Design review of a minibinder against a Gigantopelta aegis globin-like protein

A cysteine in a short loop, flanked by a valine and a proline, marks this otherwise helical site on a globin-like protein from Gigantopelta aegis. An 89-residue minibinder faces it with its second and third helices. All structures and outcomes here are computed, and none has been checked by experiment.

Target sequence: MADVKKIWNDVIAKDLQGHGVKILVKFLTVCPDQQPLFKKFASVPVGSLAENSDVAKLAVTVMTKLGEFINSSNLANDTKALAAGHKTMNITLTNFQKIFPIIAHYASANAGGDKASWMTALNAIGSAIDANQK

Starting binder: SLSRGERQRRIEARKVDVLARLDKAEKIQVKRLKEEKKREGKSKEEIEYAEKKIRLVIQSLKNLIKLAADDDELDLAEELLKVNEKEIQ

This is the structural model for those sequences.
Amino acid sequence: MADVKKIWNDVIAKDLQGHGVKILVKFLTVCPDQQPLFKKFASVPVGSLAENSDVAKLAVTVMTKLGEFINSSNLANDTKALAAGHKTMNITLTNFQKIFPIIAHYASANAGGDKASWMTALNAIGSAIDANQK
Amino acid sequence: SLSRGERQRRIEARKVDVLARLDKAEKIQVKRLKEEKKREGKSKEEIEYAEKKIRLVIQSLKNLIKLAADDDELDLAEELLKVNEKEIQ
């Protein structure tokens, strides 16, 4: 957690929108079954997502929350609202597990740290979300 | 160490192997899904929708594998296949 926290704050947090758009576009490219969950761009062709303003807004929101969770000293508390909101949309741990490998591969390639260290941090977040949905 | 040509041939050989494994996994997943949904009493339309979802994800993984430039992207495709397999369970 400490190494990925430092890398996040030193590199990724300097451009949340740029990194977030690349991650989200890659996610929707390789997991097209997930795009209907995002009503504002559910019908946007995947080739147009990188320029879509709603995608950019969501990317900033997602990366801001992810940074809060990576920096969190109390994941159980910090994930409560997100877990509740995603439960009402029937979004579960399995859905989050699809984006985590994409984040880990991106972060390792573009910011540093090994993929396993990133997956450890992301899985801790996923476990906290899952616990709050039970 | 491997020349550029040898590295490229090894990557292409891995793609063939992963695609073959993916084709087998798709057939097993679709058959298992249909059998399970029938036992649960799901309608034909519900079963067809679930099958379409599986095939869409599998096609996206095939495209990722075909376009992969290196082992890191192939590793990603295999990780996503594992997540997809857990979802169908």

Each step mutates the binder and is compared with the baseline, the best design up to that point.

The first step is N84Y, at a helix 3 asparagine with no stable hold on the target. With N84Y, the predicted complex seems much more tightly bound. The tyrosine lies against target C31, D33 and K98 and hydrogen-bonds to D33, while binder L80 gains contact with C31 and K98. The ring probably fills space that asparagine cannot reach. Y84 enters the baseline.

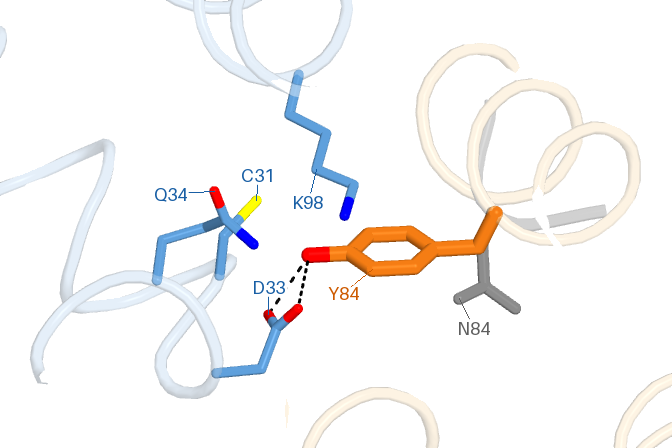
N84Y beside target C31, D33, Q34 and K98, with the old side chain gray, the new one orange and the target's residues blue. In every panel, a dashed line is a polar contact in that particular model; the discussion ignores those that don't recur across predictions.

K52Y replaces a helix 2 lysine that makes no lasting target contact. Predicted binding holds. The tyrosine finds no partner either, which likely explains the indifference, and K52 stays.

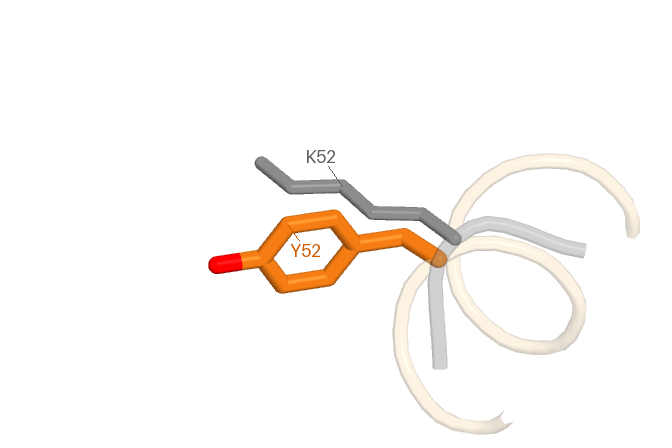
K52Y, with no target residue near enough to draw.

L80Q changes a helix 3 leucine resting on target V30, C31, K98 and P101. Our model suggests that it greatly hinders recognition of the target. The variant has no reliable placement, so its contacts are unknown, but a polar amide plausibly suits this largely nonpolar patch poorly. The baseline keeps leucine.

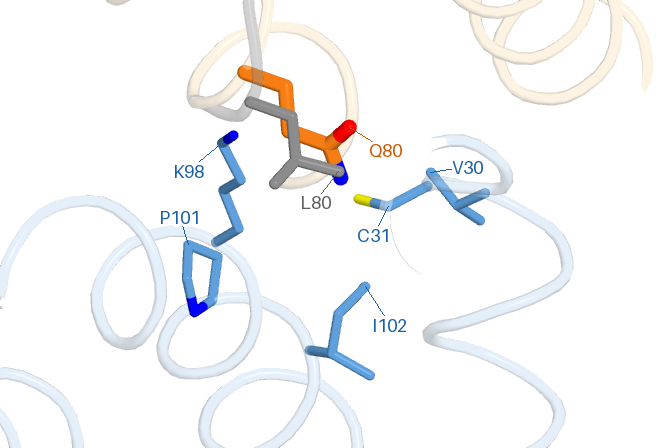
L80Q laid onto the earlier design's pose, beside target V30, C31, K98, P101 and I102.

E51L swaps a helix 2 glutamate that does not engage the target. The modelled complex seems about as tightly bound. Leucine likewise stays out of contact, apparently with nothing to bury itself against, and is not kept.

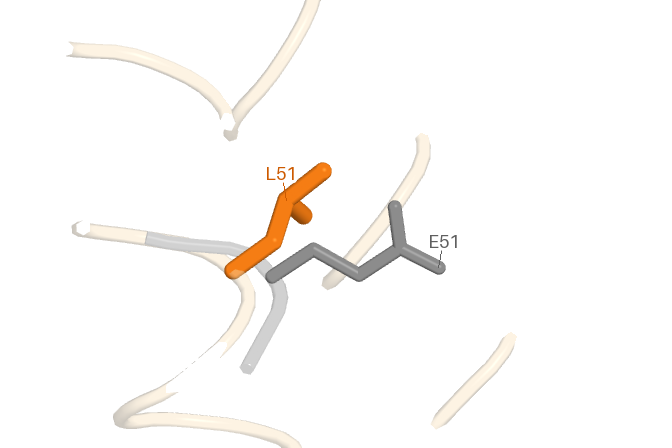
E51L, with no target residue within drawing range.

L76M alters the helix 3 leucine that sits against target P101, I102 and H105. Predicted binding worsens. Methionine touches the same residues, so the contacts do not explain the loss; its flexible, unbranched chain may fit less snugly. L76 remains.

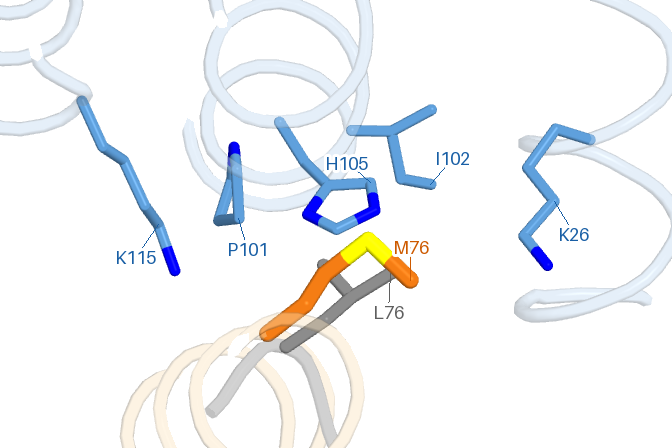
L76M among target K26, P101, I102, H105 and K115.

L61K puts a charge on helix 2, where leucine only grazes target V30. The model suggests that this strongly hinders recognition, and it is dropped. No trustworthy pose emerges. So light a contact hardly accounts for the effect, and the leucine may instead support the binder's own fold.

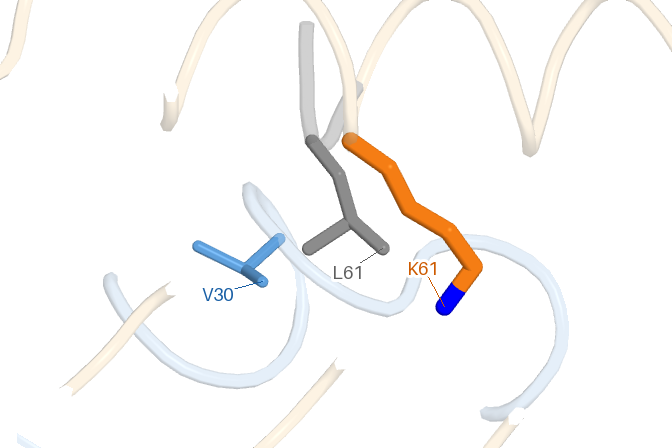
L61K near target V30.

L76F tries an aromatic ring in place of the leucine against target P101, I102 and H105. The predicted complex seems far more loosely bound, and the baseline stands. The binder cannot be placed with confidence, perhaps because the rigid ring is too bulky for this spot.

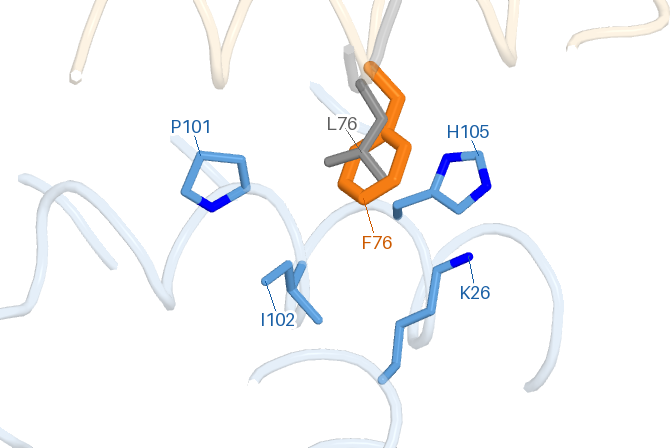
L76F beside target K26, P101, I102 and H105.

The next step combines E79D, Y84H and E87L on helix 3. Beforehand, E79 touches target P101 and hydrogen-bonds to H105, Y84 engages C31, D33 and K98, and E87 touches T94 and forms a salt bridge with K98. Predicted binding worsens sharply. D79 keeps the glutamate's contacts, but H84 has no steady partner, L87 merely rests on K98, and binder L80 shifts from target C31 and K98 toward I102. Losing the tyrosine's contacts and the salt bridge could both matter, though the blame cannot be divided. None of these mutations is kept.

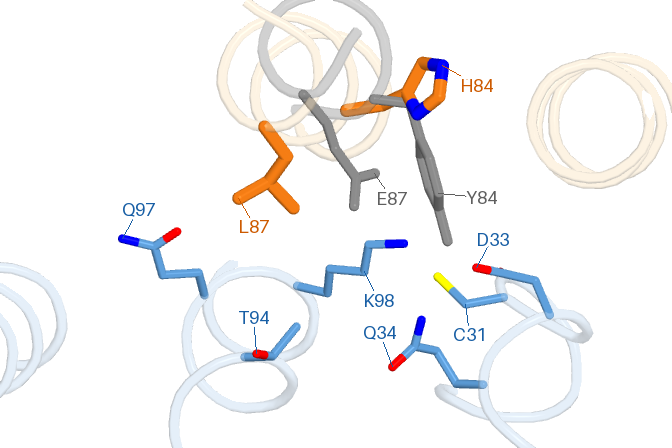
E87L and Y84H near target C31, D33, Q34, T94, Q97 and K98.

D75Y replaces a helix 3 aspartate that forms a salt bridge with target K115. The model suggests that it hinders recognition. Tyrosine still leans on K115, and binder V57 picks up target P32, but these contacts apparently do not repay the lost charge pair. D75 stays.

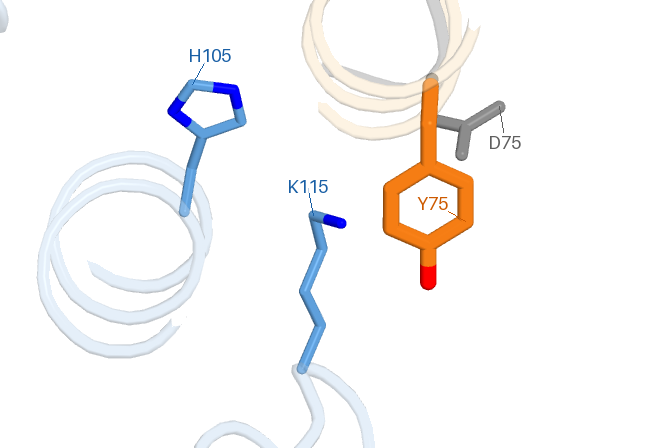
D75Y beside target H105 and K115.

S60L changes a helix 2 serine that touches target P32 and hydrogen-bonds to the backbone of T29 and V30. The modelled complex seems much more loosely bound. Leucine retains only the P32 contact. It has no hydroxyl to offer the backbone and is probably too large for so close an approach, so serine remains.

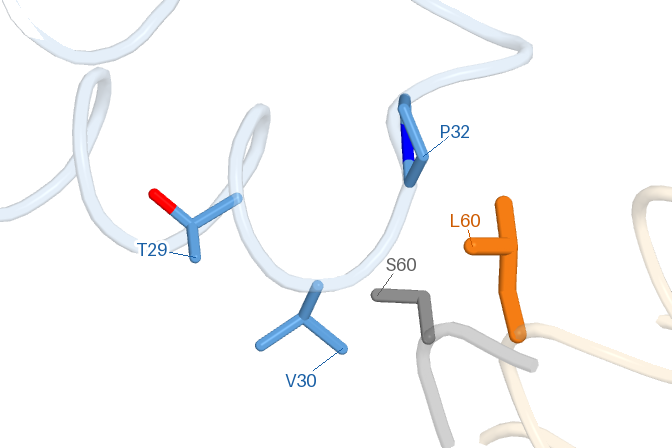
S60L against target T29, V30 and P32.

L80I reshapes the leucine on target V30, C31, K98 and P101. Predicted binding improves. Isoleucine keeps V30, C31 and P101 and trades K98 for I102, while binder K53 comes against target D33. Branching nearer the backbone seems to direct the side chain toward more hydrophobic surface. I80 joins Y84 in the baseline.

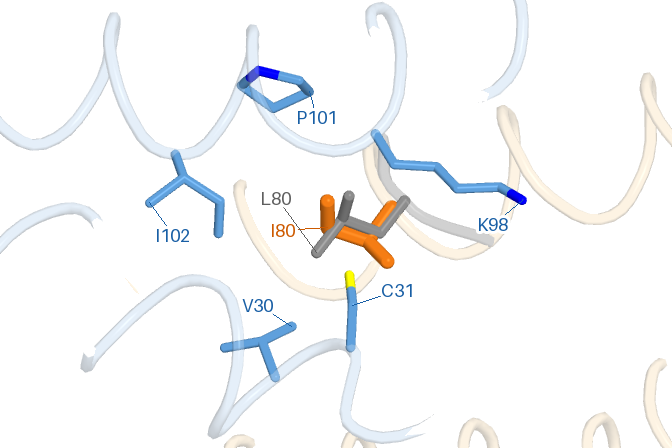
L80I among target V30, C31, K98, P101 and I102.

K53Y replaces the helix 2 lysine now touching target D33. The model suggests that it hinders recognition, and the baseline is unchanged. Tyrosine reaches target P32 as well as D33, and binder V57 gains P32. However, binder L56 and S60 lose P32, and E79 no longer packs against target H105. These losses may outweigh the gains.

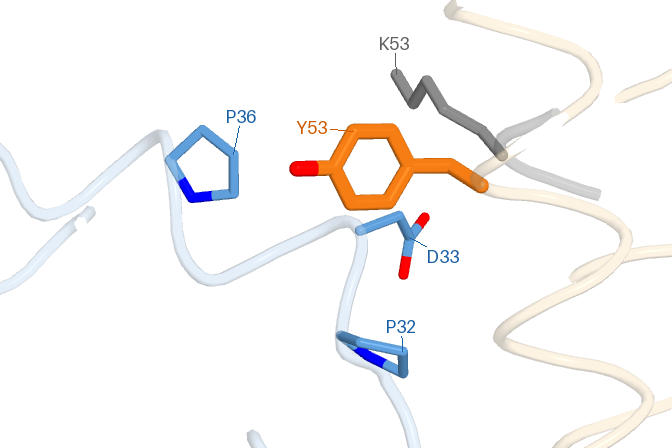
K53Y beside target P32, D33 and P36.

K44E reverses a charge on helix 2, at a lysine with no regular target contact. The predicted complex seems about as tightly bound. Glutamate also goes unpartnered, so this charge appears to matter little, and K44 stays.

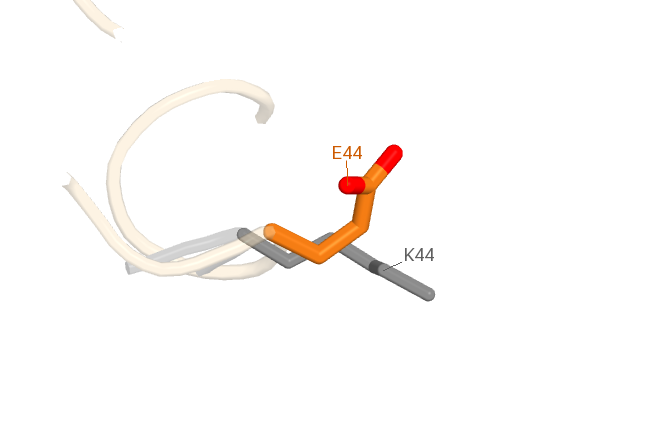
K44E, with no target residue close enough to show.

K42L changes a loop lysine that is also clear of the target. Predicted binding holds. Leucine adds no contact, and although binder E79 loses its packing against target H105, that seems to cost little here. The mutation is not carried forward.

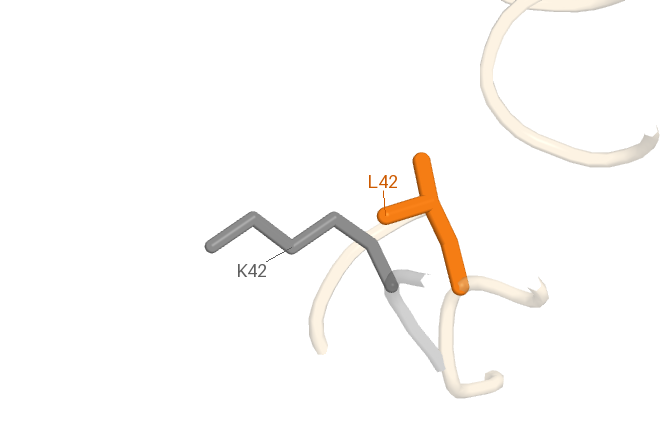
K42L with the old binder laid onto the new pose and no target residue near enough to draw.

Another step combines Q8R, Q29M and K53Y. The helix 1 glutamines have no settled target contact, while K53 touches target D33. The model suggests that the combination enhances recognition, and all three mutations enter the baseline. Y53 now spreads over target P32, D33 and P36, and binder V57 gains P32, while R8 and M29 stay off the interface. Since K53Y alone fares worse on the same baseline, one or both helix 1 mutations evidently matter, perhaps by adjusting how the helices sit. The contacts do not show how.

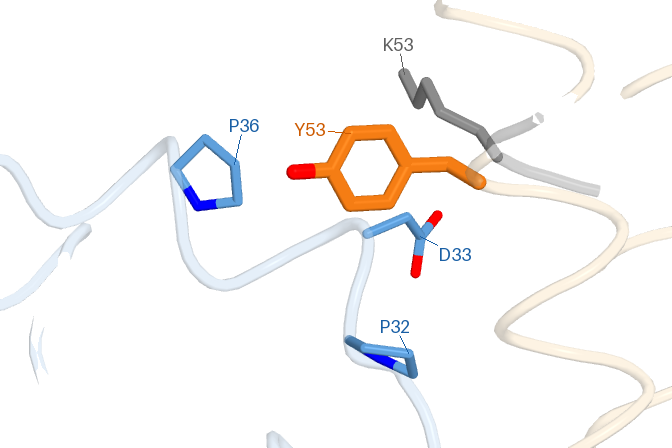
K53Y, as part of the combined step, beside target P32, D33 and P36.

I80L restores leucine where isoleucine touches target V30, C31, P101 and I102. The modelled complex seems more loosely bound. Leucine again takes K98 in place of I102. Binder Y53 gains hydrogen bonds to target D33 and K98, but Y53 and V57 lose P32, and E79 loses P101. Isoleucine is thus preferred in both backgrounds, plausibly for its reach to I102, and it stays.

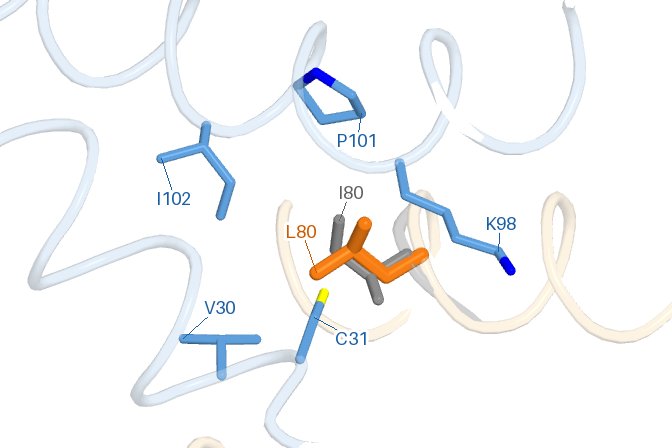
I80L among target V30, C31, K98, P101 and I102.

L76A shortens the leucine against target P101, I102 and H105. Predicted binding worsens greatly, and leucine is retained. Alanine only brushes P101 and K115, and binder D72 rearranges, giving up its hydrogen bonds to target H105 and its salt bridge with K115. With smaller, larger and more flexible replacements all faring worse, this spot appears to select for leucine's size and shape.

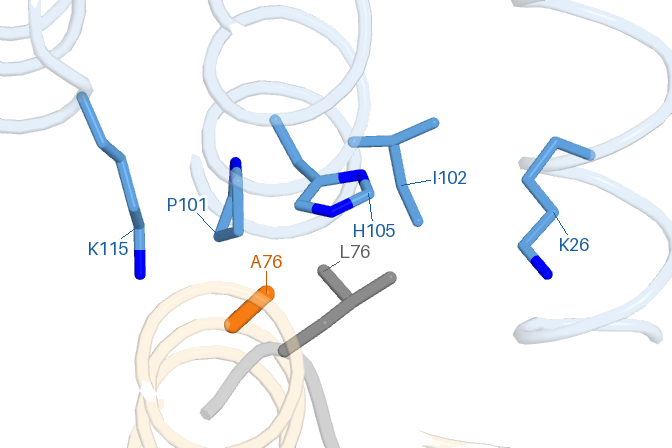
L76A beside target K26, P101, I102, H105 and K115.

The best design carries Q8R, Q29M, K53Y, L80I and N84Y. It has a confidently modelled interface and is predicted to bind far better than the start.

Final binder: SLSRGERRRRIEARKVDVLARLDKAEKIMVKRLKEEKKREGKSKEEIEYAEKYIRLVIQSLKNLIKLAADDDELDLAEEILKVYEKEIQ

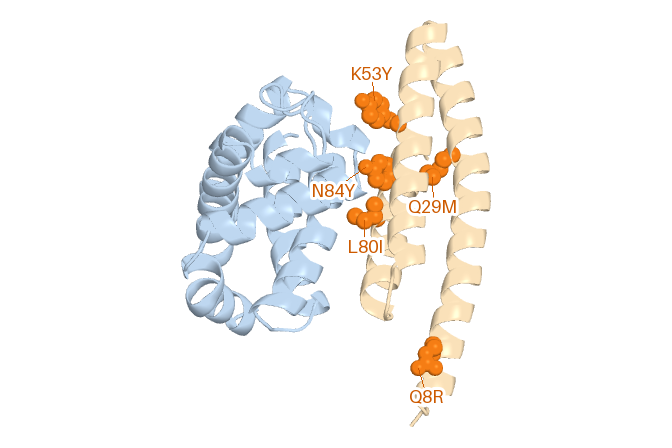
The whole final complex, with the target pale blue, the binder pale orange and the side chains that differ from the start as orange spheres.

The predictions favor a closely fitted aliphatic center on binder helix 3, with leucine at 76 against target P101, I102 and H105, and isoleucine at 80 against V30, C31, P101 and I102. Beside it they favor tyrosine at 84, covering target C31 and K98 and hydrogen-bonding to D33. On helix 2, they favor a small hydrogen-bonding serine at 60, next to the target backbone at T29, and leucine over lysine at 61. Tyrosine at 53 lies over target P32, D33 and P36, but is favored only alongside the helix 1 mutations.

Acidic binder residues line the rim: D72 and D75 pair with target K115, E73 with K26 and E87 with K98, while D72 and E79 hydrogen-bond to H105. Of these, only D75 is tested alone, and aspartate is favored there over tyrosine. The predictions argue against a polar residue at 80, bulk at 60, methionine, phenylalanine or alanine at 76, and giving up Y84 and the E87 salt bridge together. Single mutations at 42, 44, 51 and 52, which do not engage the target, bring no predicted gain.